Redesigning a nanobody against a rhodanese domain protein

A tyrosine, followed in the same loop by a phenylalanine and a lysine, marked the binding site on a rhodanese domain protein from Lachnoclostridium phytofermentans. The binder was a nanobody of 117 residues. All structures and effects on binding described here were computed, and none was measured.

Target sequence: MYFEGVRLDEISRYIDRKDAIIVDLRKKEDYDKGHIPNAVSVPYTSSEELAEKVRYFKVIILYCYRGNLSMLAARDLSGIQGKVYHICGGIHAYPYRLER

Starting nanobody: QVQLQESGGGLVEAGGSLRLSCLGSGLISSLFMMGWFRQAPGKEREFVASIRFPGGFTNYADSVKGRFTISRDNAKNTVYLQMSSLKPEDTAVYYCAGLTGSGDYVWGQGTQVTVSS

Predicted structure:
Amino acid sequence: MYFEGVRLDEISRYIDRKDAIIVDLRKKEDYDKGHIPNAVSVPYTSSEELAEKVRYFKVIILYCYRGNLSMLAARDLSGIQGKVYHICGGIHAYPYRLER
Amino acid sequence: QVQLQESGGGLVEAGGSLRLSCLGSGLISSLFMMGWFRQAPGKEREFVASIRFPGGFTNYADSVKGRFTISRDNAKNTVYLQMSSLKPEDTAVYYCAGLTGSGDYVWGQGTQVTVSS
């Protein structure tokens, strides 16, 4: 089931879920400079490639720099059973310490 | 890169137990998570259990919850699946898998588990 964007503080317990994946859609170089803890680096190319990487998770949390790409990616992601979220405002809005 | 090899599969009577092992040829702690999947003939591969290396959190498919336990031994570079109260519907090829930090899956070759009624 598709869901639109959420604020990070509203989804913080989802980030710690055992069955969730956090996906950084930015370029690998930006990920290496700092990313949301426990995020995996999957620079966005297509909904099909993204689906392959996330299909086994019940909760999928997408983010990019400011939220525009991740919103579109969440909308276009289909053929999976998990609930899809994106972070409103992207990593720019993330108020906590990033991981390297 | 990391390569995975399963062992411990076999034939077991319903109600019995087996322990599967997944040995890594590279450092498994470099993976985001490892887990077990299974595929019965004519069905899609399905999630069984996982262990996330950051934080050590475990997760289980509803069909195995309470019967299967995933664990890790970093010193032996190995992840285990302890299966108990086995049922004929648990019959499948069991695959060990790792998920890298780039969202790629690394798969083992699979080990057959057959549960006789």
């Amino acid at each position: 089931m598709y869901f639109e964007g959420v604020r990070l503080d509203e989804i913080s317990r989802y980030i710690d879920r055992k069955d969730a994946i956090i996906v950084d859609l930015r370029k690998k170089e930006d990920y290496d400079k700092g990313h949301i803890p426990n995020a995996v680096s999957v620079p966005y190319t297509s909904s099909e490639e993204l689906a392959e990487k996330v299909r086994y998770f019940k909760v999928i949390i997408l983010y990019c720099y400011r939220g525009n790409l991740s919103m579109l990616a969440a909308r276009d992601l289909s053929g999976i059973q998990g609930k899809v979220y994106h972070i409103c405002g992207g990593i720019h809005a993330y108020p906590y310490r990033l991981e390297r | 890169q990391v390569q995975l090899q399963e062992s411990g599969g076999g034939l077991v009577e319903a109600g019995g137990s087996l322990r599967l092992s997944c040995l890594g040829s590279g450092l498994i702690s470099s993976l985001f998570m490892m887990g077990w999947f299974r595929q019965a003939p004519g069905k899609e591969r399905e999630f069984v259990a996982s262990i996330r290396f950051p934080g050590g959190f475990t997760n289980y498919a509803d069909s195995v919850k309470g019967r299967f336990t995933i664990s890790r031994d970093n010193a032996k570079n190995t992840v285990y699946l302890q299966m108990s109260s086995l049922k004929p519907e648990d019959t499948a090829v069991y695959y060990c898998a790792g998920l890298t930090g780039s969202g790629d899956y690394v798969w083992g070759q699979g080990t057959q588990v057959t549960v006789s009624s």

Numbering runs sequentially along each chain and follows no antibody scheme. In the starting model, the binder's CDR3 lay along target Val40, Ser41 and Lys53 and reached Tyr56 and Phe57. CDR1 touched target Asn38, Val40 and Phe57, and CDR2 met the loop containing target Lys18 and Asp19. Each round altered the working design, meaning the best one found up to that point.

Round 1. Y105F, in CDR3, was predicted to impair binding severely. Binder Tyr105 had rested against target Lys53 and Tyr56 and hydrogen-bonded to the Lys53 backbone. With phenylalanine, no reliable pose was found. Because the substitution removed only the hydroxyl, that hydrogen bond probably helped hold the ring in place. Tyr105 stayed.

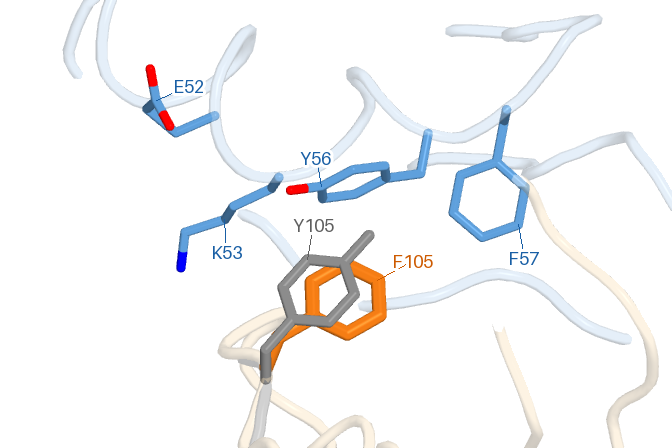
Y105F, with the old side chain in gray, the new one in orange, and target Glu52, Lys53, Tyr56 and Phe57 in blue. Throughout, dashed lines are the polar contacts of just the one model drawn; the text counts only contacts that most of the models share.

Round 2. G103S, also in CDR3, greatly destabilized the modelled complex. Binder Gly103 had just grazed target Val40, Ser41, Val42 and Lys53, and the serine variant could not be placed with confidence. Glycine fits tight spaces and allows unusual backbone angles, and either property may have mattered here. It was retained.

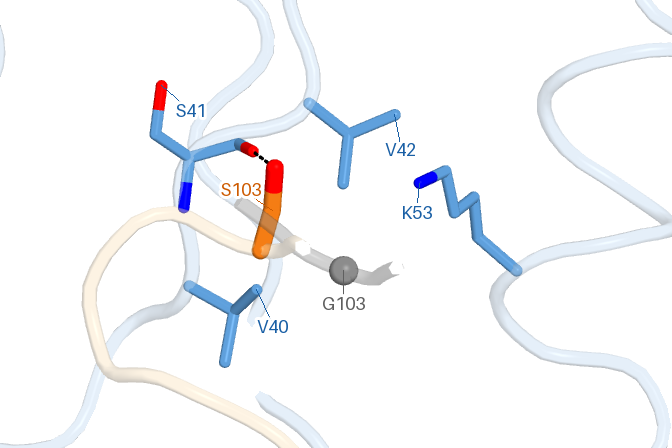
G103S beside target Val40, Ser41, Val42 and Lys53.

Round 3. With N59I in CDR2, the binder was expected to bind less readily. Its Asn59 had lain against target Lys18 and Asp19, whereas isoleucine left the pose uncertain. A branched hydrocarbon was plausibly a poorer neighbor for these charged residues than a polar amide. The working design was unchanged.

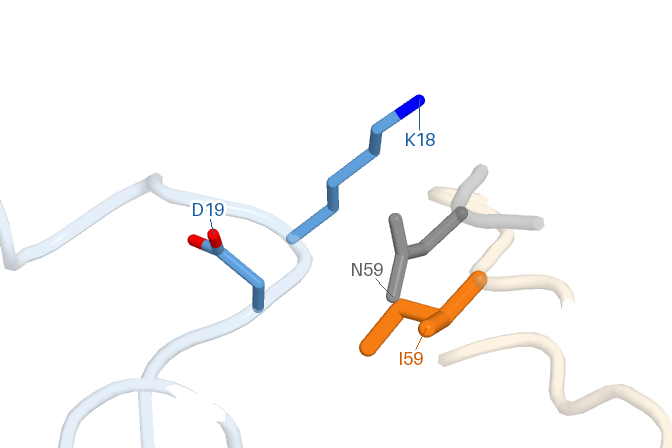
N59I beside target Lys18 and Asp19.

Round 4. Y105H seemed to hurt predicted binding badly. No dependable pose replaced the one in which binder Tyr105 had engaged target Lys53 and Tyr56. Histidine can donate a hydrogen bond, but it is shorter than tyrosine and may not have reached the Lys53 backbone. Tyrosine was kept.

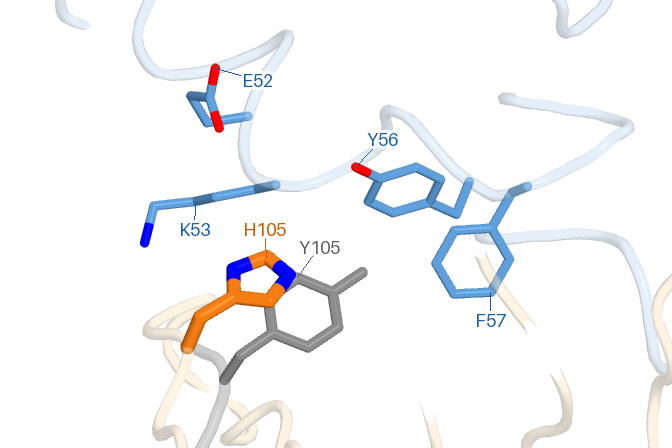
Y105H with target Glu52, Lys53, Tyr56 and Phe57.

Round 5. T100F, in CDR3, improved computed binding. Threonine and phenylalanine each made only glancing contact with target Val40, so local contacts did not explain the gain. Elsewhere, binder Asp62 formed a salt bridge with target Lys58, though its connection to the substitution was unclear. Phe100 entered the working design.

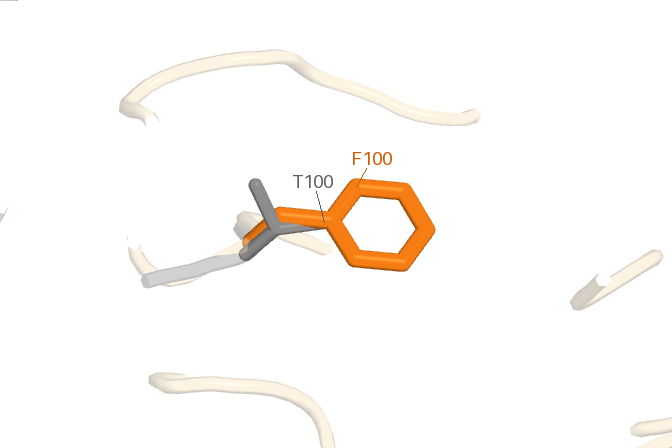
T100F, with no target residue near enough to be drawn.

Round 6. M33V, in CDR1, was calculated to destabilize the complex markedly. Binder Met33 had leaned on the ring of target Phe57, and the valine variant had no convincing pose. Methionine is long and flexible, so the short, branched valine probably fell short of the ring. Met33 remained.

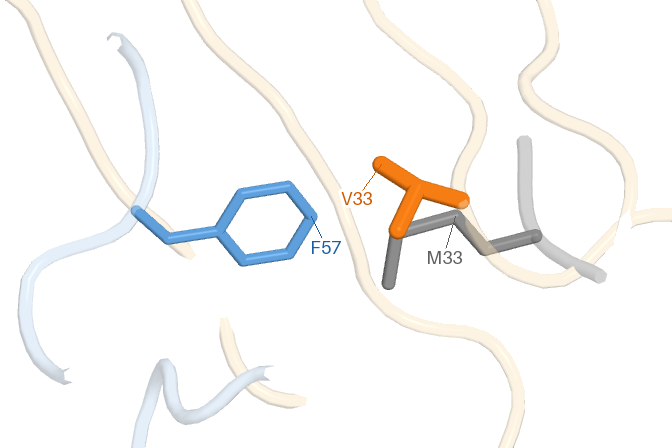
M33V beside target Phe57.

Round 7. After P54R in CDR2, the binder was predicted to bind more readily. Proline had brushed target Asn38, and arginine made no persistent contact in this model. The contacts therefore offered no explanation, although removing proline may have let the loop settle differently. Arg54 was carried forward.

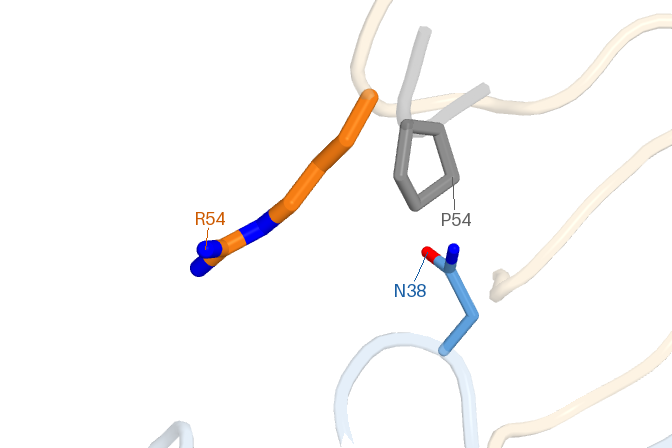
P54R near target Asn38.

Round 8. R52Y, in CDR2, appeared to hurt modelled binding. Binder Arg52 had hydrogen-bonded to the backbone of target Arg17 and Ala20, while tyrosine kept only the bond to Ala20. Arginine's several donors may have served this loop better in this setting, and it was retained.

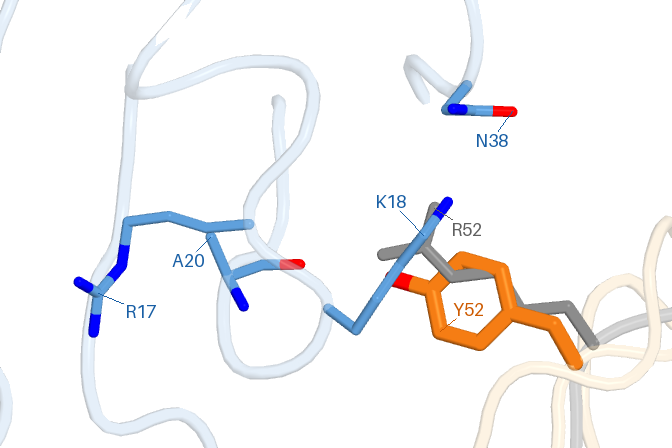
R52Y with target Arg17, Lys18, Ala20 and Asn38.

Round 9. L99G, S102G and D104R together sharply impaired predicted binding. Binder Leu99 had touched target Phe57, Ser102 had shared a backbone hydrogen bond with target Lys53, and Asp104 had formed a salt bridge with that lysine. The variant had no trustworthy pose. Lost hydrophobic contact, a floppier CDR3 and a positive charge facing Lys53 could each have contributed. None of the substitutions was kept.

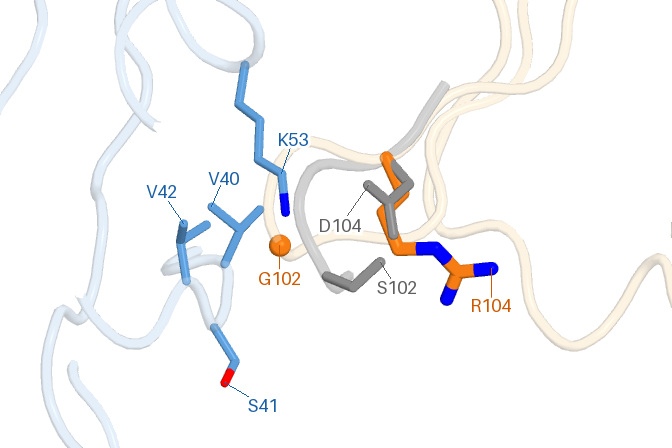
S102G and D104R, laid onto the earlier design's pose, with target Val40, Ser41, Val42 and Lys53.

Round 10. G101Y, in CDR3, stabilized the computed complex. The main-chain hydrogen bond between this position and target Ser41 survived, as such bonds can when a side chain is exchanged. No new contact accounted for the gain, but replacing glycine may have steadied the loop. Tyr101 joined the working design.

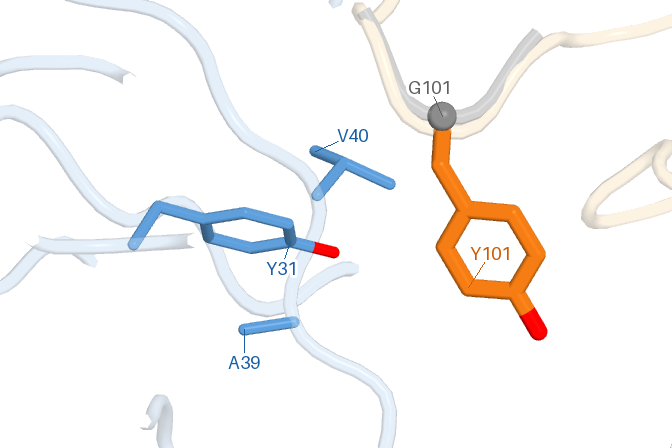
G101Y with target Tyr31, Ala39 and Val40.

Round 11. With G103W, the binder was expected to bind far less readily. Where glycine had skimmed target Val40, Val42 and Lys53, tryptophan pressed against them and Ile21, and the pose shifted. Binder Phe32 gained target Ile21 and Phe57, and binder Arg52 bonded to the target's Lys18 backbone. However, binder Phe37 left target Tyr56, binder Asn59 left target Asp19, and binder Arg54 lost a salt bridge it had by then formed with target Glu99. The large ring apparently made room for itself at the expense of the wider fit, and Gly103 stayed.

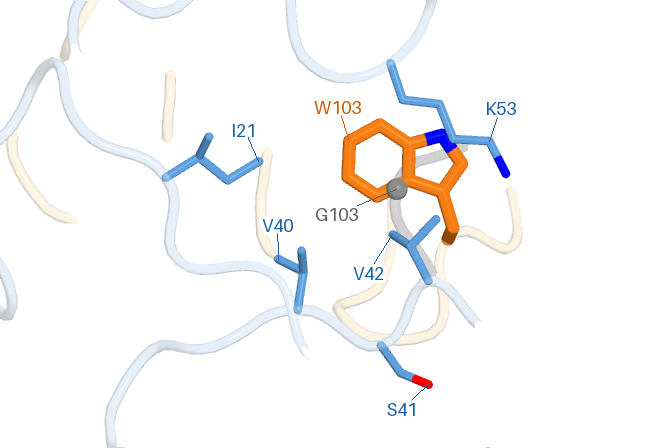
G103W with target Ile21, Val40, Ser41, Val42 and Lys53.

Round 12. R52Y, now in the design carrying Tyr101, seemed to hurt predicted binding. Arginine's hydrogen bond to the backbone of target Arg17 gave way to tyrosine bonds with the backbone of Lys18 and Ala20, and binder Phe57 came to rest against target Lys18. These contacts did not readily explain the decline. Arg52 was kept.

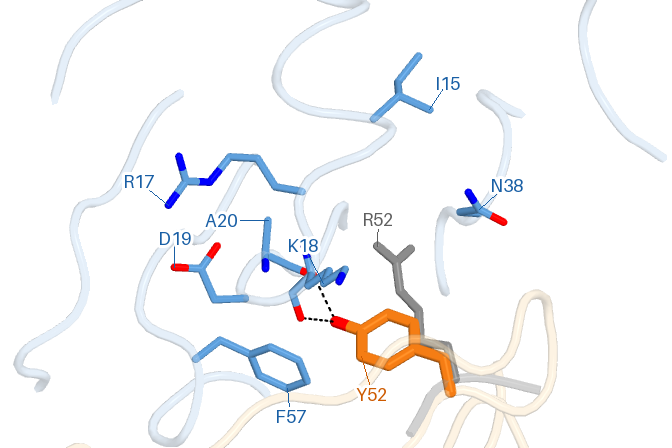
R52Y with target Arg17, Lys18, Asp19 and Ala20.

Round 13. R52Y, F53L and F100T together greatly impaired modelled binding. Binder Tyr52 lay against target Lys18 and bonded to the Ala20 backbone, replacing arginine's bond to Arg17. Binder position 53 had no lasting target contact with either side chain, and position 100 still only grazed target Val40. The loss exceeded that with R52Y alone, perhaps through altered loop shape, but could not be assigned to one substitution. The variant was set aside.

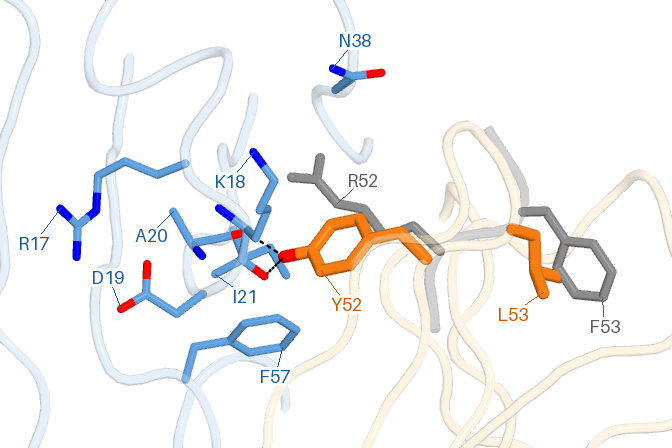
R52Y and F53L with target Arg17, Lys18, Asp19, Ala20 and Phe57.

Round 14. R52Y, L99F and F100T together were predicted to stabilize the complex. Binder Leu99 had touched only target Phe57, whereas the phenylalanine also reached Ile21, Val40 and Lys53. Binder Tyr52 traded arginine's bond to target Arg17 for one to the Asp19 backbone and nestled against Asp19, Ala20 and Phe57. Position 100 remained at the margin. Binder Phe32 gained target Ile21 and Phe57, and binder Phe47 met target Tyr56, while binder Asn59 lost target Asp19 and binder Ser102 lost its bond to target Lys53. A better-filled hydrophobic center may have let Tyr52 sit more favorably than before, although no variant isolated L99F. All three substitutions were adopted, returning position 100 to threonine.

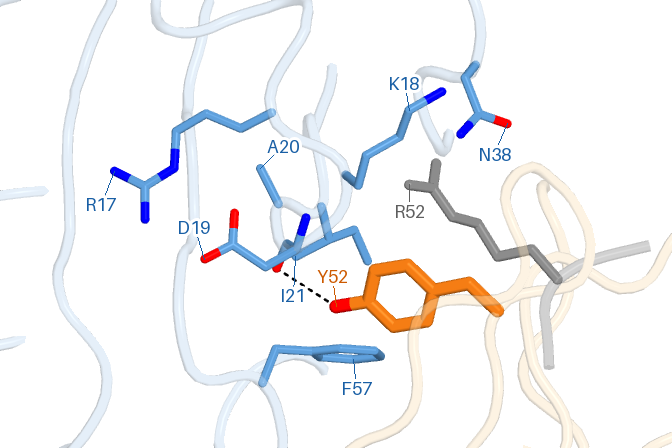
R52Y with target Arg17, Asp19, Ala20, Ile21 and Phe57.

Round 15. With R54D, G103Y and D104N, the binder was expected to bind much less readily. In the working design, Arg54 had hydrogen-bonded to target Asn38 and paired with target Glu99, Gly103 had made a backbone hydrogen bond to target Lys53, and Asp104 had paired with the same lysine. The variant yielded no reliable pose. It reversed one paired charge, neutralized another and put a ring in place of the glycine, any of which might have been responsible. It was not kept.

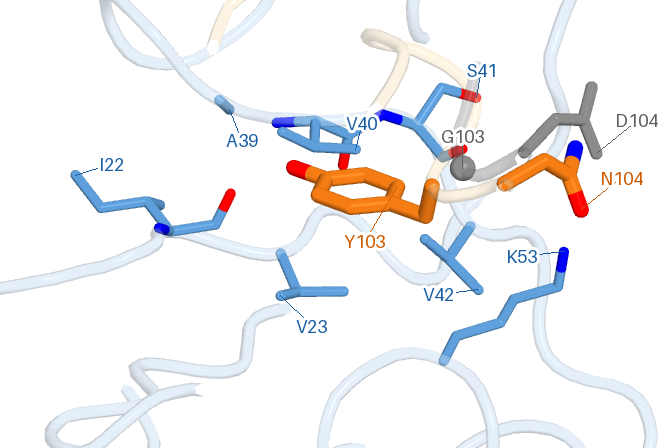
G103Y and D104N, laid onto the earlier design's pose, with target Val40, Ser41, Val42 and Lys53.

Round 16. F57Y, in the binder's CDR2, seemed to do little to computed binding. Both rings rested against target Lys18 and Asp19, and the added hydroxyl found no hydrogen-bonding partner on the target. The ring itself presumably supplied the contact. The working design kept phenylalanine.

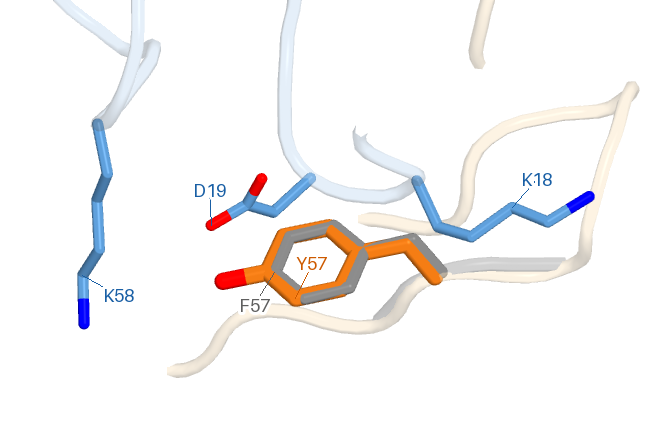
Binder F57Y with target Lys18, Asp19 and Lys58.

Round 17. Y105W left predicted binding essentially unaltered. Tryptophan preserved the hydrogen bond to the target's Lys53 backbone and the contact with Tyr56, while exchanging packing against Lys53 for packing against target Phe57. Binder Tyr52 lost touch with target Ala20. Taken with rounds 1 and 4, which used an earlier design, this suggested a need for a large ring whose donor could reach the backbone. Tyr105 was retained.

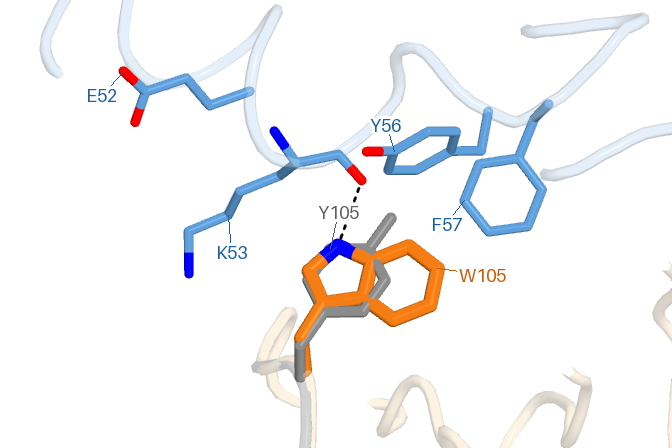
Y105W with target Glu52, Lys53, Tyr56 and Phe57.

Round 18. F99Y, Y101T and G103H together strongly destabilized the modelled complex, leaving no dependable pose. Binder Phe99 had sat among target Ile21, Val40, Lys53 and Phe57. Binder Tyr101, besides its main-chain bond to target Ser41, had covered Asn38 and Val40 and hydrogen-bonded to Asn38, and Gly103 had bonded to target Lys53. A hydroxyl in a hydrophobic site, a lost ring and crowding at position 103 were all plausible causes that could not be separated. The working design stood.

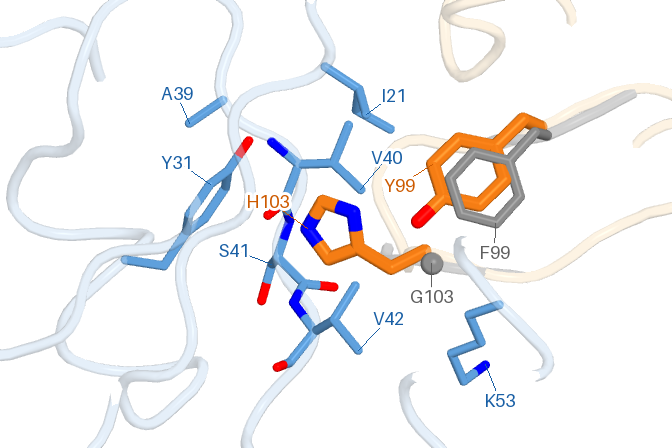
F99Y and G103H, laid onto the earlier design's pose, with target Ile21, Val40, Ser41, Val42 and Lys53.

The best design was that of round 14, which differed from the start by R52Y, P54R, L99F and G101Y. It was predicted to bind far better than the starting nanobody, and its interface was modelled with confidence.

Final sequence: QVQLQESGGGLVEAGGSLRLSCLGSGLISSLFMMGWFRQAPGKEREFVASIYFRGGFTNYADSVKGRFTISRDNAKNTVYLQMSSLKPEDTAVYYCAGFTYSGDYVWGQGTQVTVSS

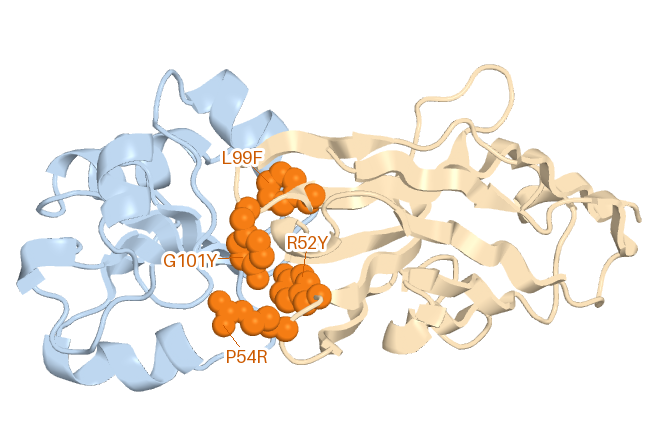
The whole final complex, with the target in pale blue, the binder in pale orange, and side chains that differ from the start as orange spheres.

For this target, the predictions favored hydrophobic cover over Ile21, Val40 and Phe57, supplied by binder Phe32, Met33 and Phe99, with framework Phe37 and Phe47 against target Tyr56. Around target Lys53 they favored glycine at binder position 103, an acid at 104, and tyrosine or tryptophan at 105 to bond with the backbone. Binder Tyr101 suited target Asn38 and Val40 while keeping its main-chain bond to Ser41, and binder Arg54 complemented target Asn38 and Glu99. Beside target Lys18 and Asp19, either phenylalanine or tyrosine served at binder position 57. Tyrosine at 52 was favored only in the combination with Phe99 and Thr100.

The predictions argued against shortening Met33, placing isoleucine at 59, or using phenylalanine or histidine at 105. Every variant with a side chain at 103 fared much worse, as did those that disturbed the charge pairs of Arg54 or Asp104, though the charges were changed only alongside other substitutions.